# Designing a minibinder for a peptidyl-prolyl cis-trans isomerase

The target, a eukaryotic peptidyl-prolyl cis-trans isomerase: MNYFLFFISCLATRVYFNISYFSPEEKNNVVKRIEINLYDDVPKTVKNFISFINGYKNHSYKNSIFHRVIKKFMIQGGDITNFNGTGGLSIYGDRFEDENFNHKHKKGVISMANAGPDTNGSQFFITVKECSWLDGKHVVFGEVVKGMKYIYDISKVETNRMDKPVVDVKIVDCDVIEEVKDL

The starting binder, 93 residues long: MNVEDLSKENQKKLVRAVGKRFDLSPKLLDRIEKKMDKSDAGGEKKLSKEELEKMEAMSEKELSEKMLQIIKIYDLSDEDMDAVMEKIFEFLI

Predicted structure:
């Protein structure tokens, strides 16, 4: 393998979400930026996620919502078809297999939501605390590297009985951040 | 079924069903029920024997979703919420 191919495989992929929500801390509507570093040892999962960051066949994380927020535990979104937790798809078909379980559910990771083994679509959640009982059951594919305080704030928004935020928590913009790191 | 519409007696039966399915500690269940007893929350809907049997036969996912409603209705302490969530959370996501 030449250095060019190895150098590309070592590039960290980072994305951002600009998220609009009603901030409990600021008591106002805000737009806050978070940045997520995507792990390079889950390339199938990451490719699927980036595809919906960029837009794929009229499906995108842009303008999607976090339809479920569980106080102090996690925020969940990525239902790009139904916007309520019943939907989603993958670029590989309706669902795809669990790629690996190399990474643990520490605080501030992004992980795939599912309906049991090998049922990954587009839905994901971001942890607000350690959730080690999920290890080996959900594919962790990245971590929040900027804006974790905003994830905490979002986790405390007012929700209805279905845990949906009463004021939408919406990804108003998202894109890949390509910052080349020297090796 | 909207858990908030159930009588407090039937909400407690739901909590006990969750406790049995997920092996929640008796002390945790007692604290939850004590919190429920001190609250004015609770509805009026009483379930038939058949409806209670269907409730107790719900999937882990469905029971977990109903239990999350109980947590919210009664605003459980952080400690008690954490203890319940460690048992049910995997079925919510």
């Amino acid at each position: 393998m030449n250095y060019f191919l190895f150098f590309i495989s070592c590039l960290a992929t980072r994305v951002y979400f600009n998220i609009s929500y009603f901030s409990p801390e600021e008591k106002n509507n805000v737009v806050k930026r978070i940045e997520i570093n995507l792990y390079d040892d889950v390339p199938k999962t990451v490719k699927n996620f980036i595809s919906f960051i960029n837009g794929y066949k009229n499906h995108s994380y842009k303008n999607s919502i976090f339809h479920r927020v569980i106080k102090k535990f996690m925020i969940q979104g990525g239902d790009i078809t139904n916007f309520n937790g019943t939907g989603g798809l993958s670029i590989y078909g309706d669902r795809f297999e669990d790629e690996n379980f190399n990474h643990k559910h520490k605080k501030g990771v992004i992980s795939m939501a599912n309906a049991g083994p090998d049922t990954n679509g587009s839905q994901f959640f971001i942890t607000v605390k350690e959730c080690s009982w999920l290890d080996g059951k959900h594919v962790v594919f990245g971590e929040v590297v900027k804006g974790m305080k905003y994830i905490y704030d979002i986790s405390k928004v007012e929700t209805n009985r279905m845990d949906k935020p009463v004021v939408d928590v919406k990804i108003v913009d998202c894109d890949v951040i390509e910052e080349v790191k020297d090796l | 079924m909207n858990v908030e519409d159930l009588s407090k007696e039937n909400q407690k039966k739901l909590v006990r069903a969750v406790g049995k399915r997920f092996d929640l500690s008796p002390k945790l269940l007692d604290r939850i029920e004590k919190k429920m007893d001190k609250s004015d929350a609770g509805g009026e809907k009483k379930l038939s024997k058949e409806e209670l049997e269907k409730m107790e036969a719900m999937s882990e996912k469905e029971l977990s979703e109903k239990m999350l409603q109980i947590i919210k209705i009664y605003d459980l302490s952080d400690e008690d919420m954490d203890a319940v969530m460690e048992k049910i959370f995997e079925f919510l996501i």

The target's site has a hydrophobic patch (I70, F73, M74, W133, L134), several basic residues (R68, K71, K72, K129) and a loop spanning T159 to D163. The binder meets it mainly with helices 4 and 5. Below, residues are the binder's unless assigned to the target; note that each chain has a K72.

All structures and effects on binding here are computed predictions, not measurements.

## Mutant 1

Can you tell whether Q69->N + F89->V + E90->D improves affinity for the target?

Result: No, predicted affinity is about steady, and the starting design remains the current lead.

The small valine keeps target W133 and L134 but gives up I70, F73, M74 and C131. D90 retains the salt bridge to target K137, and position 69 stays peripheral. New contacts, including a salt bridge from D75 to target K72, may offset the losses.

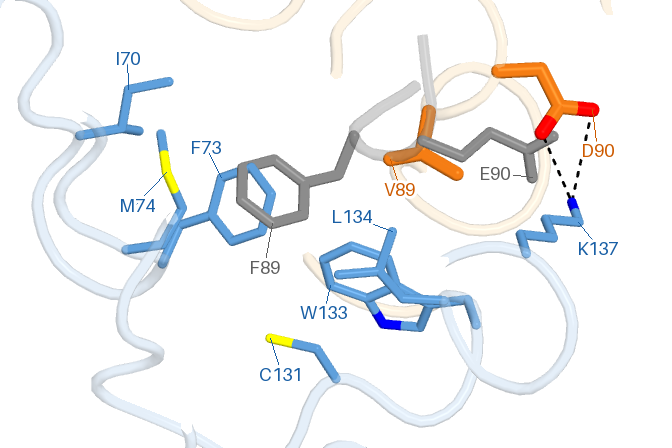
F89->V + E90->D, with old side chains gray, new ones orange and target residues, including F73, W133 and K137, blue. Dashes in these pictures mark polar contacts in a single prediction; some don't hold up in repeat predictions, and the text doesn't count them.

## Mutant 2

True or false: relative to the current lead, E65->R + F89->W would favor binding.

Result: True, by prediction. Both replacements carry forward.

E65 paired with target R68; R65 instead reaches the target's loop, bonding to the R161 backbone, touching M162 and pairing with D163. W89 lies against target R68, F73, W133 and L134, and hydrogen-bonds to target H138, which phenylalanine's ring cannot do. The pose also shifts, bringing D75 and L76 onto target K72, so either replacement could be responsible.

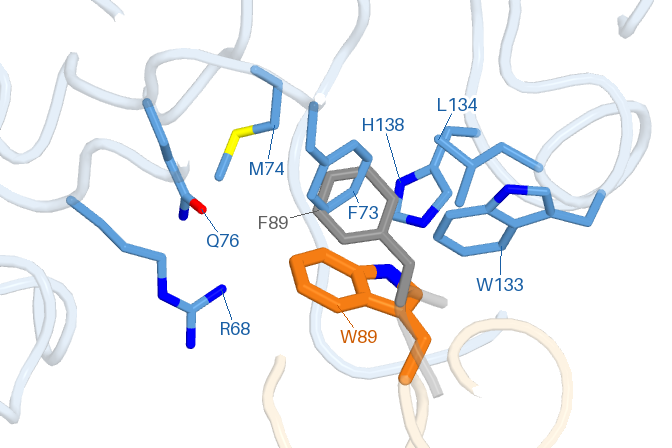
F89->W among target R68, F73, W133, L134 and H138.

## Mutant 3

Would you say S77->A + D78->E damages the interface?

Result: No, it is expected to benefit binding, and this mutant becomes the current lead.

Position 77 only grazes target K72, before and after. The longer E78 trades a salt bridge with target K72 for packing against target K72 and K129. Nearby, D75 gains a salt bridge to target K71, suggesting a better fit along these lysines.

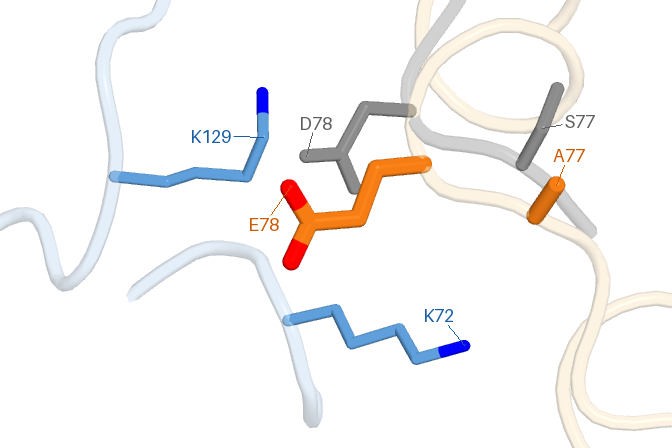
S77->A + D78->E beside target K72 and K129.

## Mutant 4

Does R65->W + K72->Q + W89->M improve complementarity at the interface?

Result: No, modelled binding worsens greatly, and the current lead stays.

No reliable pose emerges, so the new contacts are unknown. The replacements remove the arginine touching target M162, the charge paired with target D163 and the ring on the hydrophobic patch. Any of these could matter.

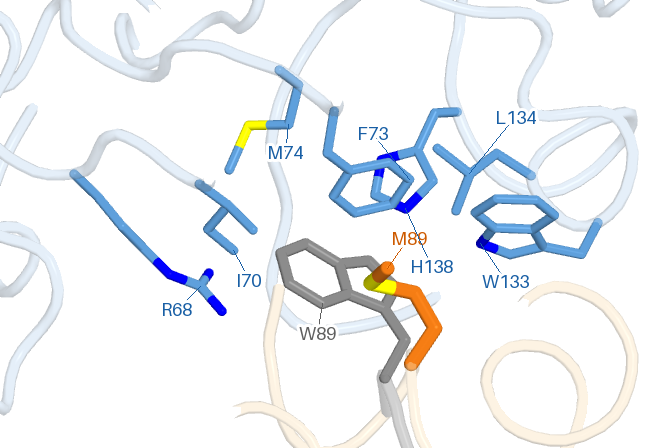
W89->M with target R68, F73, W133 and L134.

## Mutant 5

Is L68->W + D75->E an improvement over the current lead?

Result: No, it is a large predicted step backward.

W68 keeps target I70 and adds F73. However, E75 only brushes target K72, where aspartate paired with both target K71 and K72. Extra hydrophobic contact apparently cannot make up for lost polar bonds, or the bulky ring itself disturbs the fit.

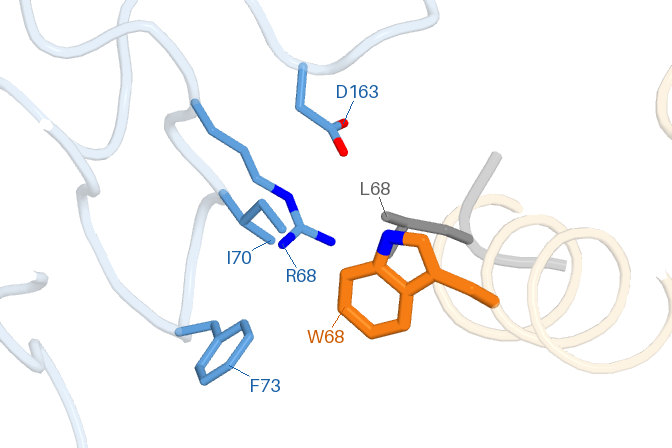
L68->W near target I70, F73 and D163.

## Mutant 6

Does E4->D + W89->F make this binder stickier?

Result: No, it is predicted to be far less sticky.

The shorter D4 loses the salt bridge to target R161. F89 touches target F73, L134 and H138 but lets go of R68 and W133. Both replacements look conservative, yet both shorten a side chain's reach, which may explain the drop.

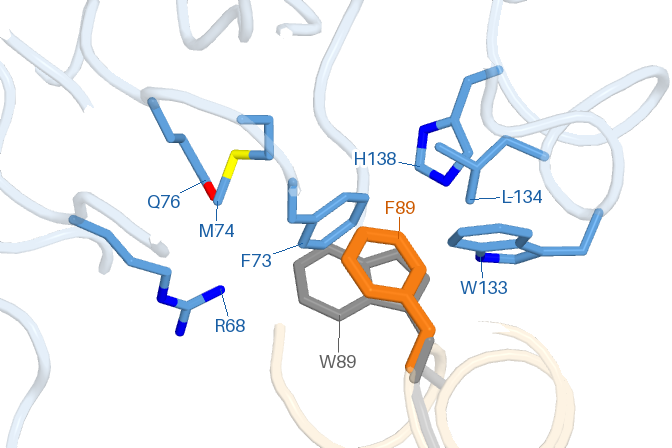
W89->F amid target R68, F73, W133, L134 and H138.

## Mutant 7

Can you tell whether D75->R + I93->P improves affinity?

Result: No, computed affinity drops sharply.

This mutant cannot be placed with confidence. Arginine puts a positive charge where D75 paired with target K71 and K72, plausibly repelling them. Proline may distort the chain end, where I93 rested on target A115.

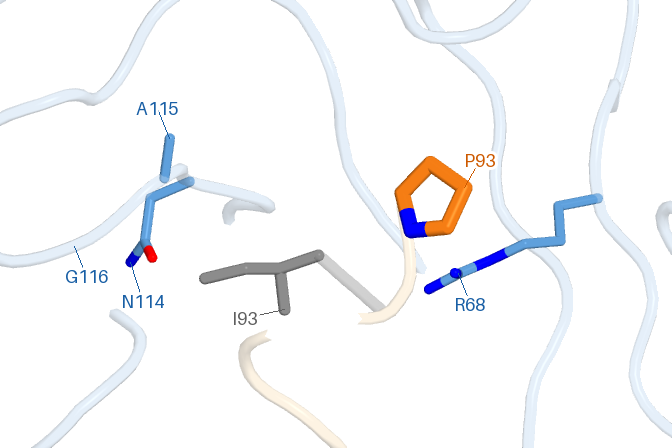
I93->P near target N114, A115 and G116.

## Mutant 8

True or false: relative to the current lead, L68->V + I93->A would favor binding.

Result: False; it is expected to disfavor binding strongly.

L68 sat against target I70, which valine scarcely reaches. A93 loses the packing on target A115 and only skims R68 and N114. The smaller side chains probably leave gaps.

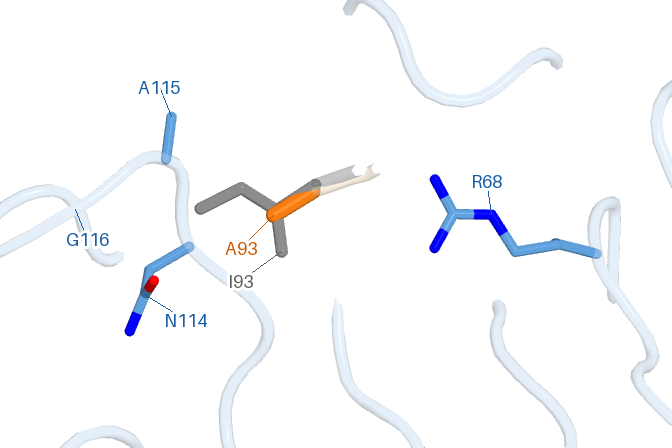
I93->A with target R68, N114 and A115.

## Mutant 9

Would you say E4->F + L68->I + M81->I damages the interface?

Result: Yes, predicted binding suffers badly.

There is no dependable pose to inspect. Phenylalanine cannot reproduce E4's salt bridge to target R161. Isoleucine branches close to the backbone, so it may fit poorly where L68 met target I70 and M81 met target K72 and F73.

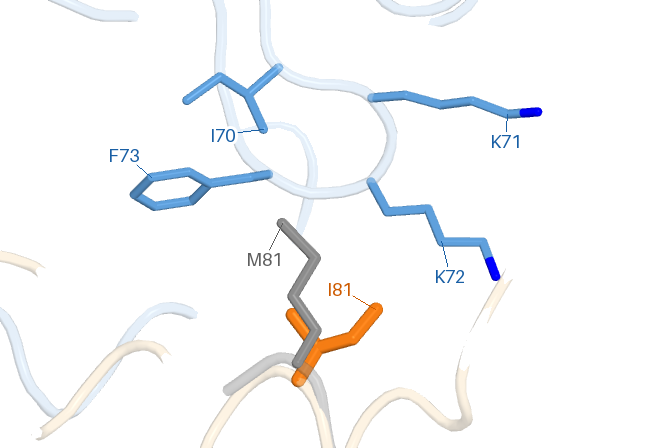
M81->I beside target I70, K71, K72 and F73.

## Mutant 10

Does Q69->K + K72->Y improve complementarity with the target?

Result: No, modelled binding is much worse.

K69 exchanges packing on target R161 for a salt bridge with target D163. Y72 makes no lasting contact, whereas the binder's K72 bonded to target T159, N160 and D163. Supplying the charge from another position seems insufficient to replace that network.

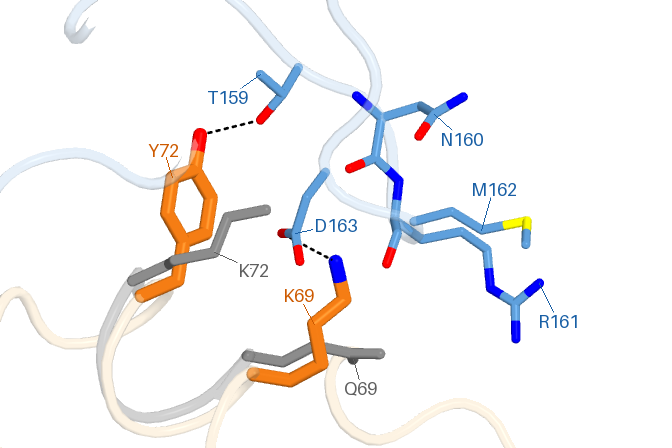
Q69->K + K72->Y by the target loop from T159 to D163.

## Mutant 11

Is Q69->I + A77->D + I93->L an improvement over the current lead?

Result: Yes, a predicted improvement. All three replacements carry forward.

I69 has less contact with target R161, D77 only grazes target K72, and L93 keeps target A115. Elsewhere, W89 gains target I70 while M81 loses target F73. An extra acid may suit the nearby lysines, but the contacts do not clearly explain the gain.

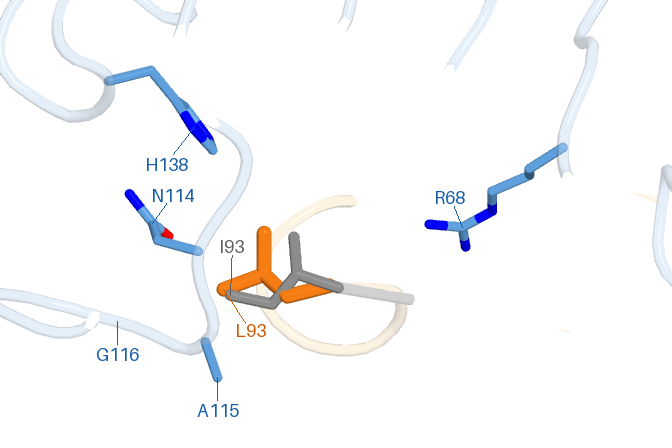
I93->L near target R68, N114, A115 and H138.

## Mutant 12

Does N2->Q + E86->V make this binder stickier?

Result: No, it is predicted to be about equally sticky, so the current lead stays.

Q2 rests against target R161, to which N2 hydrogen-bonded. V86 touches target W133 as glutamate did, suggesting that this contact needs no charge.

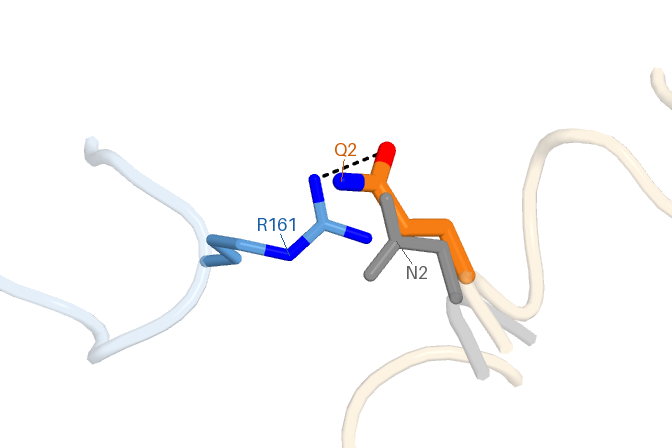
N2->Q beside target R161.

## Mutant 13

Can you tell whether K72->H + M81->Q + D82->N improves affinity?

Result: No, predicted affinity falls steeply.

H72 touches target K71 and loses the bonds to target T159, N160 and D163. Q81 moves from target K72 to K129, and neutral N82 reduces the salt bridge with target K129 to a hydrogen bond. E78 also ends up near the like-charged target E130. Poorer charge pairing is a plausible cause.

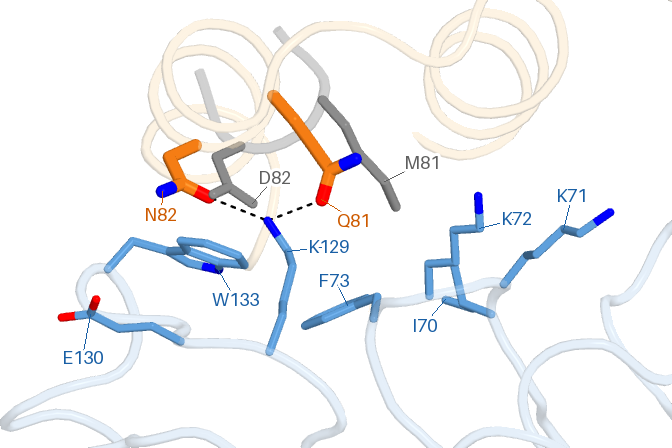
M81->Q + D82->N with target K72, K129, E130 and W133.

## Mutant 14

True or false: relative to the current lead, R65->V + K72->P would favor binding.

Result: False; computed binding is far weaker.

The pose is uncertain. Both old side chains bonded to the target's T159 to D163 loop, and neither new one can form such hydrogen bonds. Proline may also disrupt helix 4.

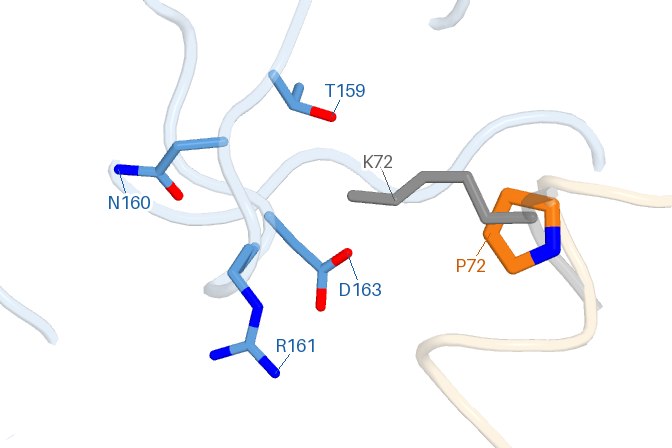
K72->P, laid onto the earlier design's pose, with target T159, N160, R161 and D163.

## Mutant 15

Would you say D75->N + L76->M + E86->D damages the interface?

Result: Yes, binding is expected to suffer greatly.

None of the new residues holds a steady contact. Gone are D75's salt bridges to target K71 and K72, L76's backbone bond to target K72, and E86's packing on target W133. Lost charge at 75 and shorter reach at 86 may both contribute.

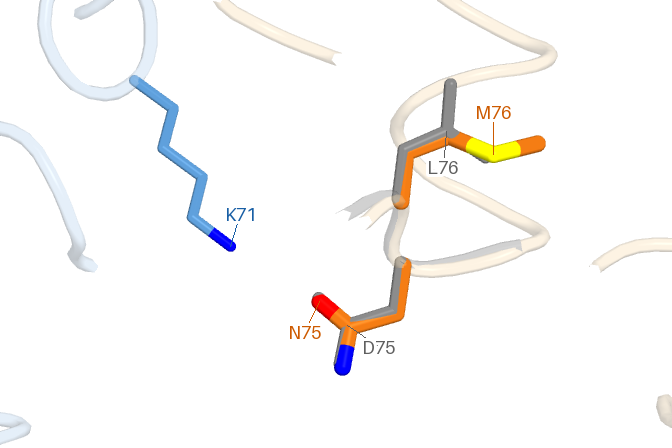
D75->N + L76->M near target K71, with the old binder laid onto the new pose.

## What this target wants

The best design is mutant 11, which combines E65->R + Q69->I + S77->D + D78->E + F89->W + I93->L and is predicted to bind far better than the start.

Its sequence: MNVEDLSKENQKKLVRAVGKRFDLSPKLLDRIEKKMDKSDAGGEKKLSKEELEKMEAMSEKELSRKMLIIIKIYDLDEEDMDAVMEKIWEFLL

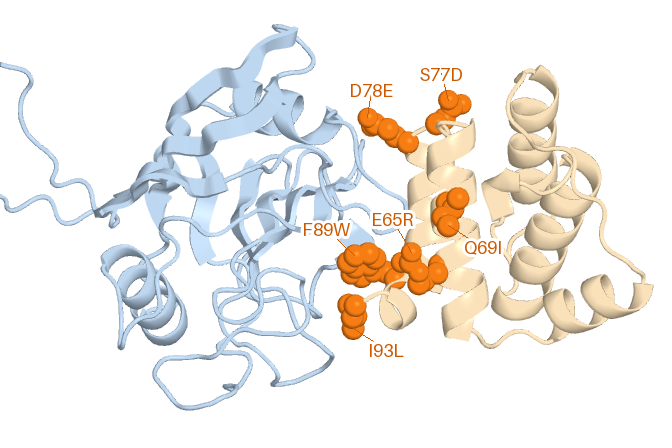
The final complex, with the target pale blue, the binder pale orange and side chains that differ from the start as orange spheres.

Every mutant combines replacements, so preferences at single positions are inferences.

On the target's nonpolar surfaces, the predictions favor tryptophan at 89 across the hydrophobic patch, supported by M81 and M85, with leucine at 68 on target I70 and leucine or isoleucine at 93 on target A115. Valine at 89 is tolerated in one mutant of the starting design, so size alone is not the rule.

Around that core, they favor complementary charges: R65, K72 and E4 at the target's T159 to D163 loop, aspartate at 75 for target K71 and K72, and E78 and D82 near target K129. Positions 2, 69, 77 and 86 allow some variety.

The predictions argue against replacing the binder's L68, K72 or D75, shrinking W89 or residue 93, and putting proline at a contact. Even close chemical relatives, such as isoleucine at 68 or glutamate at 75, appear only in mutants with large predicted losses.